Engineer: One target residue stands out here: a glutamate on a helix, with a leucine and a methionine close by on the same helix. The target is a DNA binding domain protein, and the binder is a minibinder of 63 residues. Both sequences first.

Target: MGKRWSNEEIKYLEDNWYHVTNKYIANKLKRTESSVSTKAYKIGLSTKMLYYSVYEVSLMLGVSKAKINRNINNGKLRAYKDRTLHKRFSIKEEDLKEWMISNQDVWDSRKLTVNFFSMKDEWFKAKVEKDKKKSIKKGEAYTVEEDKAIVYMYRHNYSADEIGKHIGRDKKSILNRLEKINYGIGVY
Starting binder: MSEKFEKEVEKSIKKLKELAKEGGVNPSFVQFKLFREFVKKFGRKNAEEIFQEVNRKMLELFS

The two are predicted to dock like this:
């Protein structure tokens, strides 16, 4: 006679079913693989595939949902419509990885919260090194605090390069921002 | 800010090293599960900083 499934065990199964092996779940719950598979079927979990939502990909990569949706809609990132929800995309992990490899400019390795690749892969090692040279805030609006720091450092004879290194912006962005700020203060 | 969460970063690195040895586990999913727990505990912005730093350190270890 099988043991009853607690609400905690059911939640664990639901949370992990699509992402780990039956053996792993069975070992963690101290149940047989058959018990796990039978329970998954009874509570309506589908055939296993490693899928992520657009939101989940956005979290993992540090890329906006809008950018992920654009790449699905232009055909660069393969995704499947979830038949139970009609309006939500599901992205297979292997397709996500292929897209990341083929579209390296759309993500930044420093913003990843989850890693899919090995530093033994020369392309990934090169990508990581390339990303280190980019400003971390490229394309982000300047804050009031940043503008204050730029003006302060500029008045104390720091170069645009030094200012950029301090606040995480590239030299050209600092020069452009100084011009915009100095339209109001550059008379002095 | 990474200094504020230094202890949590080191705990996460230790856990990821242990999980990398186990086998039979999708490493990306385990990382994502840990990250989701940190979002609940510390909020999204702090969790992102913590896990971006975890990733940076892990990449340096295996470079």
């Amino acid at each position: 006679m099988g043991k009853r499934w607690s609400n905690e065990e059911i939640k664990y199964l639901e949370d992990n079913w699509y992402h780990v092996t039956n053996k792993y779940i069975a070992n963690k719950l101290k149940r047989t693989e058959s018990s796990v598979s039978t329970k998954a079927y009874k509570i309506g979990l589908s055939t296993k595939m490693l899928y992520y939502s657009v939101y989940e990909v956005s979290l993992m990569l540090g890329v906006s949902k809008a950018k992920i949706n654009r790449n699905i809609n232009n055909g660069k990132l393969r995704a499947y419509k979830d038949r139970t929800l009609h309006k939500r995309f599901s992205i297979k992990e292997e397709d996500l990885k292929e897209w990341m490899i083929s579209n390296q400019d759309v993500w930044d390795s420093r913003k990843l919260t989850v890693n899919f690749f090995s530093m033994k892969d020369e392309w990934f090692k090169a990508k990581v090194e390339k990303d280190k040279k980019k400003s971390i805030k490229k394309g982000e609006a300047y804050t009031v605090e940043e503008d204050k720091a730029i003006v302060y450092m500029y008045r104390h004879n720091y170069s645009a390069d030094e200012i950029g290194k301090h606040i995480g912006r590239d030299k050209k962005s600092i020069l452009n921002r100084l011009e915009k700020i100095n339209y109001g203060i550059g008379v002095y | 800010m990474s200094e504020k969460f230094e202890k949590e970063v080191e705990k996460s690195i230790k856990k990821l090293k242990e999980l990398a040895k186990e086998g039979g586990v999708n490493p990306s999913f385990v990382q994502f599960k840990l990250f989701r727990e940190f979002v609940k505990k510390f909020g999204r912005k702090n969790a992102e900083e913590i896990f971006q730093e975890v990733n940076r350190k892990m990449l340096e270890l295996f470079s």

Analyst: The glutamate is Glu56, and its neighbours are Leu59 and Met60. In the starting model, binder Arg36 forms a salt bridge with it, while binder Phe32 and Phe35 cover the greasy surface around it. A target loop, Lys111 to Phe116, runs alongside and offers backbone groups for hydrogen bonds. Structures and effects alike are computed from modelled interfaces; no experiment stands behind them.

Engineer: Start with F29N, on the binder's second helix. Phe29 only grazes target Tyr52. What does a small polar side chain do there?

Analyst: Predicted affinity stays about the same, so the working design keeps Phe29. Asn29 rests against target Leu50 instead. Probably neither side chain contributes much at this stage, since Phe29 starts with so little contact to lose.

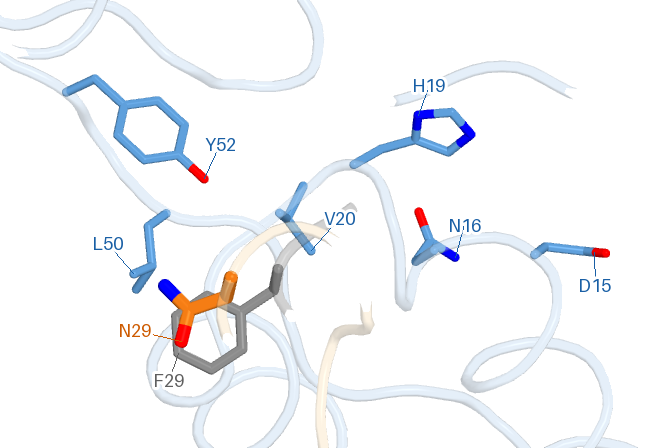
Close-up of F29N, with the old side chain in gray, the new one in orange and target residues, including Leu50 and Tyr52, in blue. These views use one predicted model apiece and draw its polar contacts as dashes; a bond that most other predictions lack is treated as absent in the text.

Engineer: Next is N55A, on the third helix. Asn55 lies near target Leu112 and Asn115 with only slight contact. Alanine gives up its polar group.

Analyst: This mutant is predicted to bind far better, and it becomes the working design. Ala55 packs against target Thr113, and its backbone hydrogen-bonds to Asn115. Elsewhere, binder Gln31 gains a hydrogen bond to Asn115, Asn26 now packs on Leu50, and binder Leu59 reaches Asn115. A likely reason is size: the smaller side chain lets the helix sit closer to the loop.

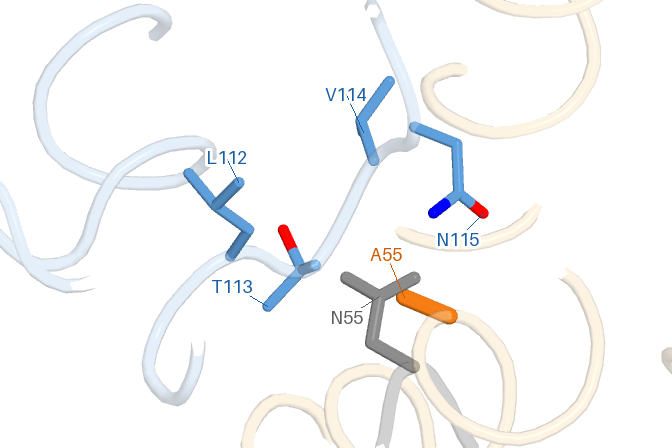
Close-up of N55A beside target residues Leu112, Thr113, Val114 and Asn115.

Engineer: M58L is three residues along the same helix. Met58 has only a marginal contact with target Asn115.

Analyst: The mutation is expected to enhance affinity, and it is carried forward. The contacts don't explain why. Leu58 touches Asn115 as lightly as Met58 did, and Gln31 even loses its side-chain hydrogen bond and packing there.

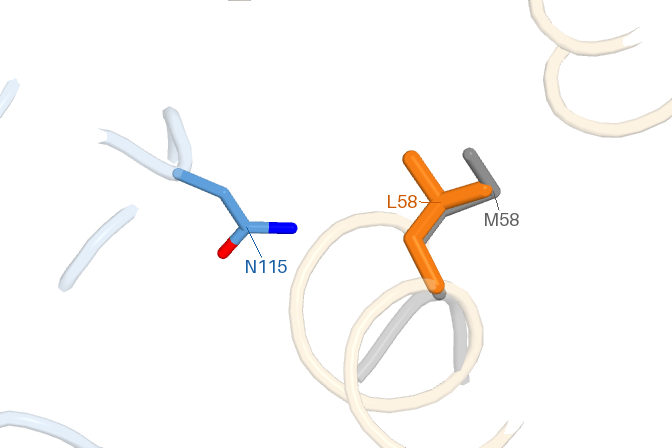
Close-up of M58L near target Asn115, with the old binder laid onto the new pose.

Engineer: Now a double mutant in the loop before the second helix: E22R with G23E. Both old residues sit at the edge of target Tyr24, scarcely in contact.

Analyst: It is predicted to bind better, so both mutations join the working design. Yet neither Arg22 nor Glu23 holds a steady contact with the target in this model, and the neighbouring Gly24 loses a backbone hydrogen bond to Thr21. The gain has no visible source at the interface, and the pair can't be split.

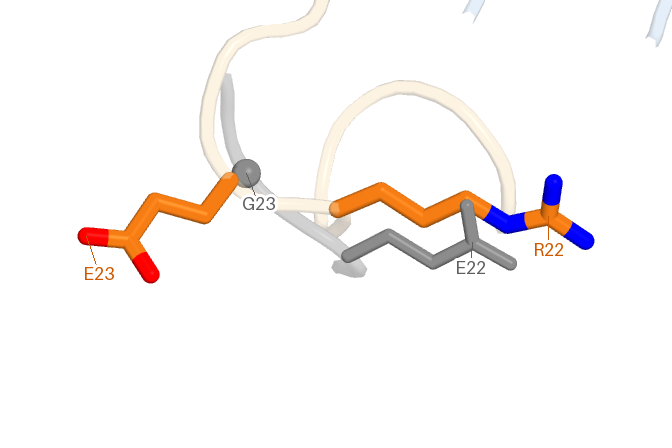
Close-up of E22R and G23E, with the old binder laid onto the new pose and no target residue close enough to be drawn.

Engineer: Then F35M together with R44S. Phe35, on the second helix, packs on target Leu59 and Thr113. Arg44, on the third, packs on the same leucine and hydrogen-bonds to Ser58.

Analyst: Affinity is expected to drop sharply, and the working design stands. The model finds no dependable placement for this mutant, so its new contacts can't be read. Losing an aromatic ring and a long charged side chain together may strip too much from the area around Leu59, but the blame can't be divided.

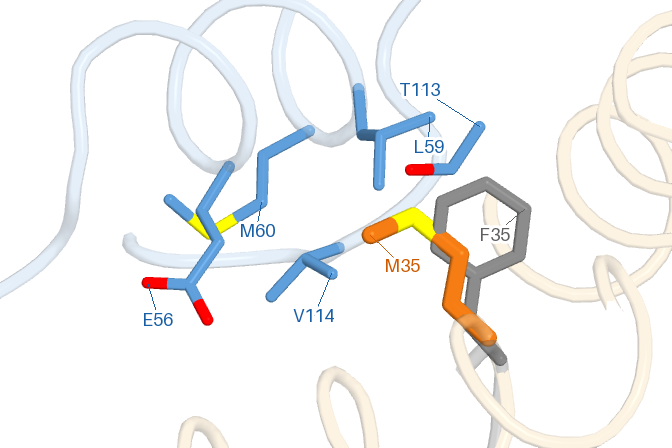
Close-up of F35M near target Leu59, Met60 and Thr113, with the mutant laid onto the earlier design's pose.

Engineer: N26P sits in the loop just ahead of the second helix. Asn26 lies by target Glu93, with little contact.

Analyst: The prediction is far worse binding, and Asn26 stays. Pro26 does pack on Leu50, but the binder shifts, and Ser28 loses its hydrogen bond to the backbone of Asn115. Proline's rigidity probably disturbs the loop, which would cost more than the new packing returns.

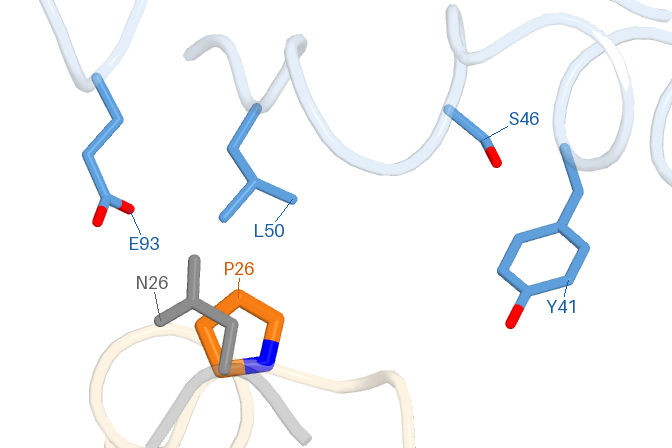
Close-up of N26P, with target residues including Leu50 and Glu93.

Engineer: N26I comes paired with S28P. Asn26 is the same lightly placed residue by Glu93. Ser28, at the start of the second helix, hydrogen-bonds to the backbone of Asn115 and packs on Phe116.

Analyst: This mutant too is predicted to bind far worse, and it is dropped. Ile26 just brushes Asn115, while Pro28 packs on Glu93 and Phe116. The pose moves again: Phe32 gains packing on target Leu59, but Gln31 loses its hydrogen bond to the backbone of Thr113. Pro28 has no hydroxyl to replace serine's hydrogen bond, a plausible part of the loss, though the two mutations aren't separated.

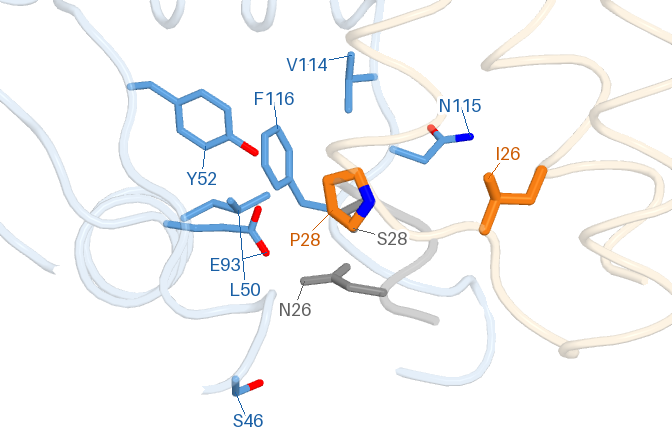
Close-up of N26I and S28P, with target residues including Leu50, Glu93, Asn115 and Phe116.

Engineer: Back to position 55 with A55H, joined by S63M at the chain's end. Ala55 packs on Thr113 and makes its backbone hydrogen bond to Asn115. Ser63 packs on target Met119.

Analyst: Affinity is expected to fall heavily, so alanine and serine remain. His55 packs on Leu112 and Asn115, but the backbone hydrogen bond is gone. So are those of Ser28 and Gln31 to the loop's backbone, despite a new one between Gly24 and Thr21. Met63 still packs on Met119. Histidine's bulk may push the helix off the loop, which fits alanine's advantage over asparagine, but S63M can't be cleared.

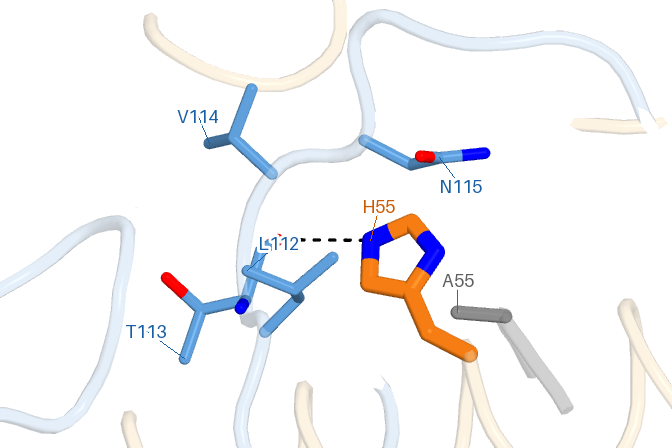
Close-up of A55H beside target residues Leu112, Thr113, Val114 and Asn115.

Engineer: R36L goes straight to the glutamate we began with, and E48D comes along. Arg36 holds the salt bridge with Glu56. Glu48, on the third helix, lies lightly against target Leu59 and Thr113.

Analyst: Much weaker binding is predicted, and the working design is unchanged. Leu36 only skims target Leu59, and Asp48 only skims Thr113. Binder Gln52 also loses its hydrogen bond to the backbone of Lys111. Leucine can't answer Glu56's charge, which probably hurts, though the shorter acid at 48 may share the cost.

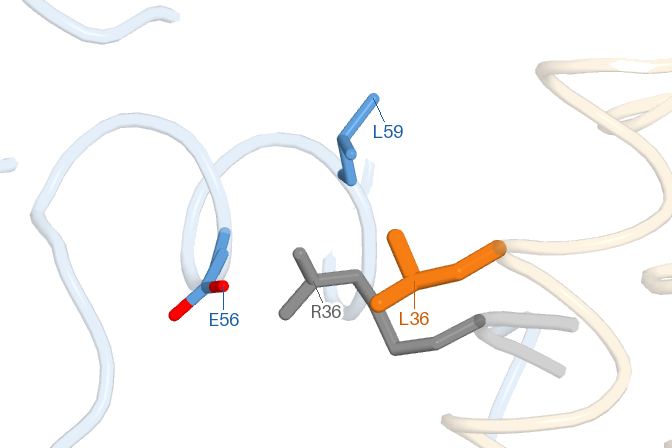
Close-up of R36L with target residues Glu56 and Leu59.

Engineer: K33Y is a single mutation on the second helix. Lys33 sits loosely near target Asn22, Glu33 and Ser37.

Analyst: The mutant is predicted to bind far worse, and lysine is kept. No reliable pose emerges, so tyrosine's contacts are unknown. One possible factor is charge: lysine suits a neighbourhood containing Glu33, and tyrosine is neutral.

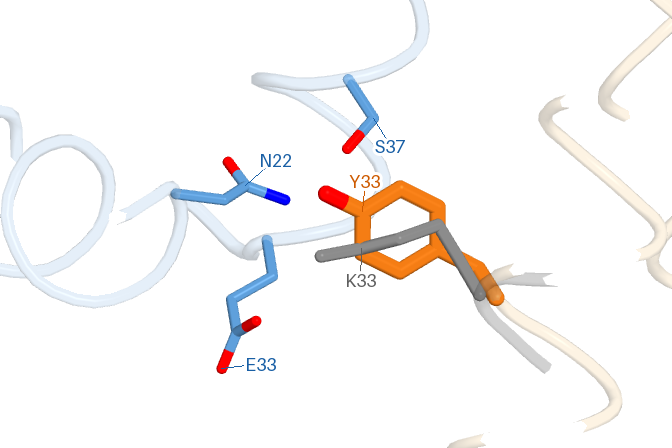
Close-up of K33Y near target Asn22, Glu33 and Ser37, with the mutant laid onto the earlier design's pose.

Engineer: F35Q with L58I revisits two positions. Phe35 still packs on target Leu59 and Thr113, and Leu58 lies lightly by Asn115.

Analyst: A large loss of affinity is expected, and neither mutation is kept. Again the model can't place the mutant with confidence. Polar glutamine is a poor replacement for a ring against Leu59, which may matter here, but L58I is untested alone.

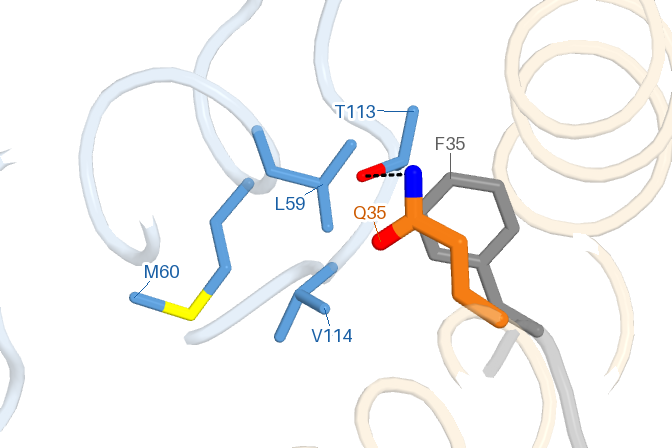
Close-up of F35Q with target residues Leu59, Met60, Thr113 and Val114.

Engineer: Another pair on the third helix: E48Q and L59M. Glu48 makes its slight contacts with target Leu59 and Thr113. Binder Leu59 packs on target Asn115, Met119 and Phe124.

Analyst: This pair is predicted to bind better and becomes part of the working design. Gln48 hydrogen-bonds to the backbone of target Leu59 and packs on Thr113. Met59 keeps Met119 and Phe124 but gives up Asn115. The pose shifts, and Gln31 regains a hydrogen bond to Asn115's side chain. A neutral amide may suit position 48 better than an acid, though how much each mutation contributes is unknown.

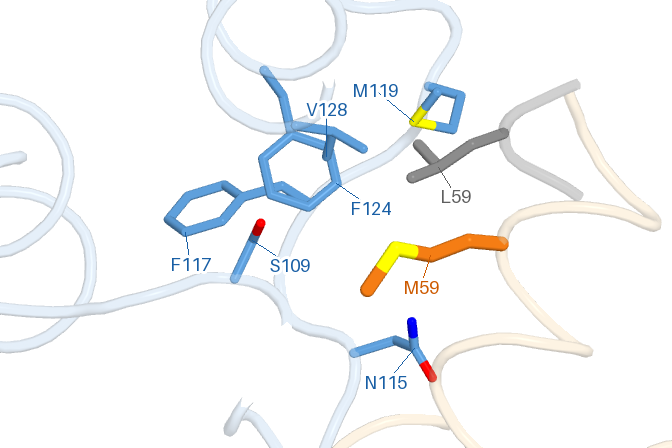
Close-up of L59M, with target residues including Asn115, Met119 and Phe124.

Engineer: F32M touches the heart of the second helix. Phe32 packs on target Tyr52, Glu56, Met60 and Val114.

Analyst: Binding is predicted to be far worse, so Phe32 stays. Met32 still packs on Tyr52, Met60 and Val114 but loses Glu56. The likely cost is the broad, flat ring, which a flexible chain doesn't replace.

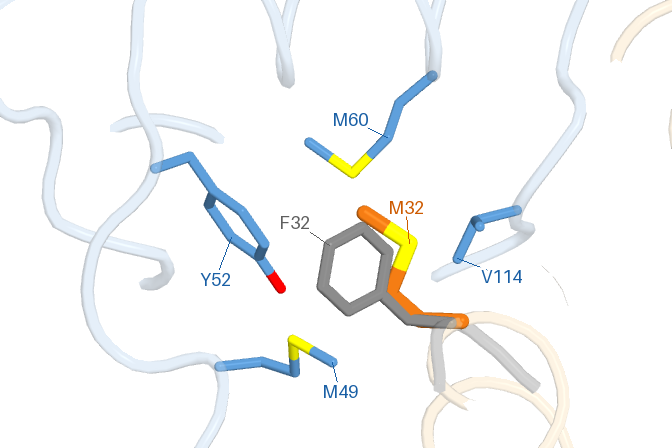
Close-up of F32M with target residues Met49, Tyr52, Met60 and Val114, and the old binder laid onto the new pose.

Engineer: F62W is near the end of the third helix, where Phe62 makes only a faint contact with target Lys120.

Analyst: Affinity is expected to decline strongly, and the mutation is rejected. Trp62 merely grazes Ser118. Further off, Ser28 swaps its hydrogen bond to Asn115's backbone for one to Glu93, and Gln31 loses its bond to Thr113's backbone. Tryptophan's extra bulk might disturb the fit, but the local contacts don't account for so large an effect.

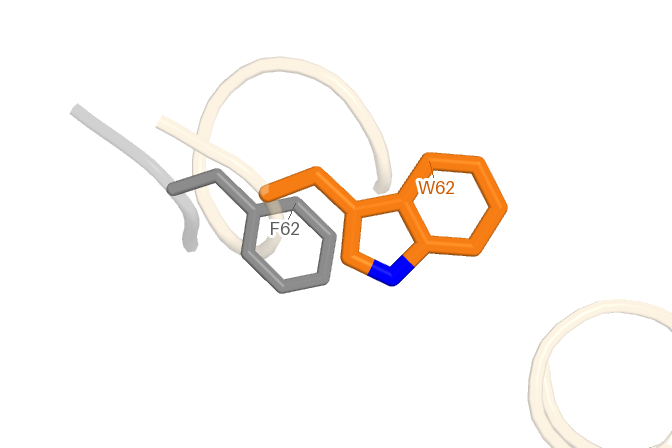
Close-up of F62W, with no target residue close enough to be drawn.

Engineer: F32L and F35Q change both central rings at once. Phe32 has the four contacts just described, and Phe35 packs on target Leu59 and Thr113.

Analyst: The double mutant is predicted to bind worse, plainly but not drastically, and the working design holds. Leu32 keeps Tyr52, Glu56 and Met60 and adds Leu59, but loses Val114. Gln35 hydrogen-bonds to Thr113 and packs on it, but no longer packs on Leu59. Arg44 gains a bond to Ser58's backbone, while Ser28 and Gln31 lose theirs to the loop and Phe29 leaves Leu50. Fewer aromatic rings on a greasy surface is a reasonable explanation, shared between the two mutations.

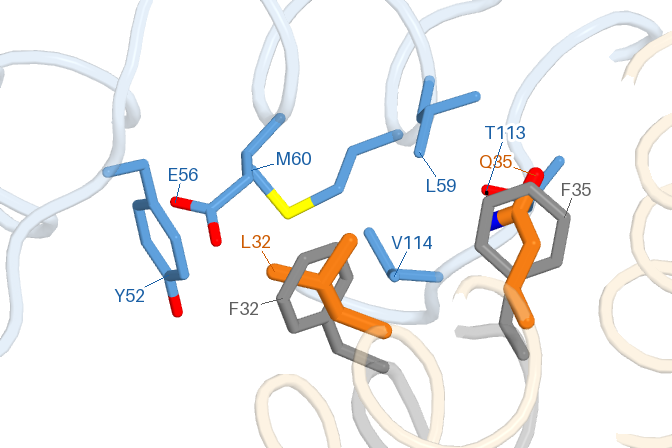
Close-up of F32L and F35Q, with target residues including Tyr52, Glu56, Leu59 and Thr113.

Engineer: So which design comes out on top?

Analyst: The one carrying E22R, G23E, E48Q, N55A, M58L and L59M. It is predicted to bind far better than the starting design.

Final binder: MSEKFEKEVEKSIKKLKELAKREGVNPSFVQFKLFREFVKKFGRKNAQEIFQEVARKLMELFS

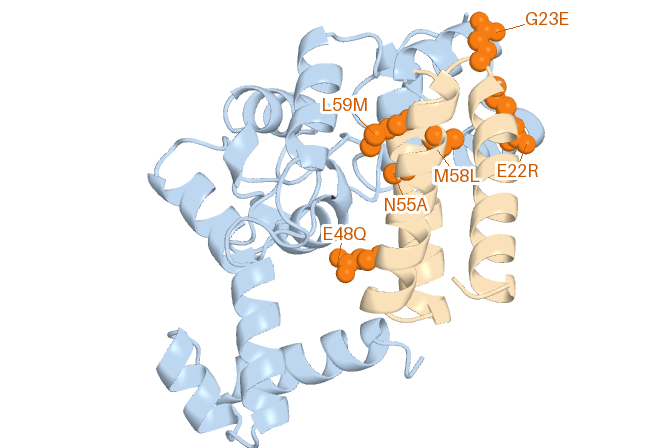
The whole final complex, with the target in pale blue, the binder in pale orange and the side chains that differ from the start as orange spheres.

Engineer: What does this target want from a binder?

Analyst: The predictions favor aromatic rings at 32 and 35, set against the patch formed by Tyr52, Leu59, Met60, Thr113 and Val114. The case for Phe32 is firmer, because F32M fails alone; Phe35 was only ever changed alongside something else. Arginine at 36 suits Glu56, though its replacement also came in a pair.

Along the target's loop, the predictions favor a small residue at 55, with alanine ahead of asparagine and probably of histidine. Polar side chains at 28 and 31 can hydrogen-bond to the loop's backbone, and glutamine at 48 can do the same at Leu59. At 59, a flexible greasy side chain, leucine or methionine, covers Met119 and Phe124.

What to avoid, on these predictions, is proline at 26, tyrosine at 33 and tryptophan at 62, each of which is costly alone. Position 29 looks tolerant, at least in the starting design. The benefits of leucine at 58 and of the 22 and 23 pair are best treated as observations without a mechanism.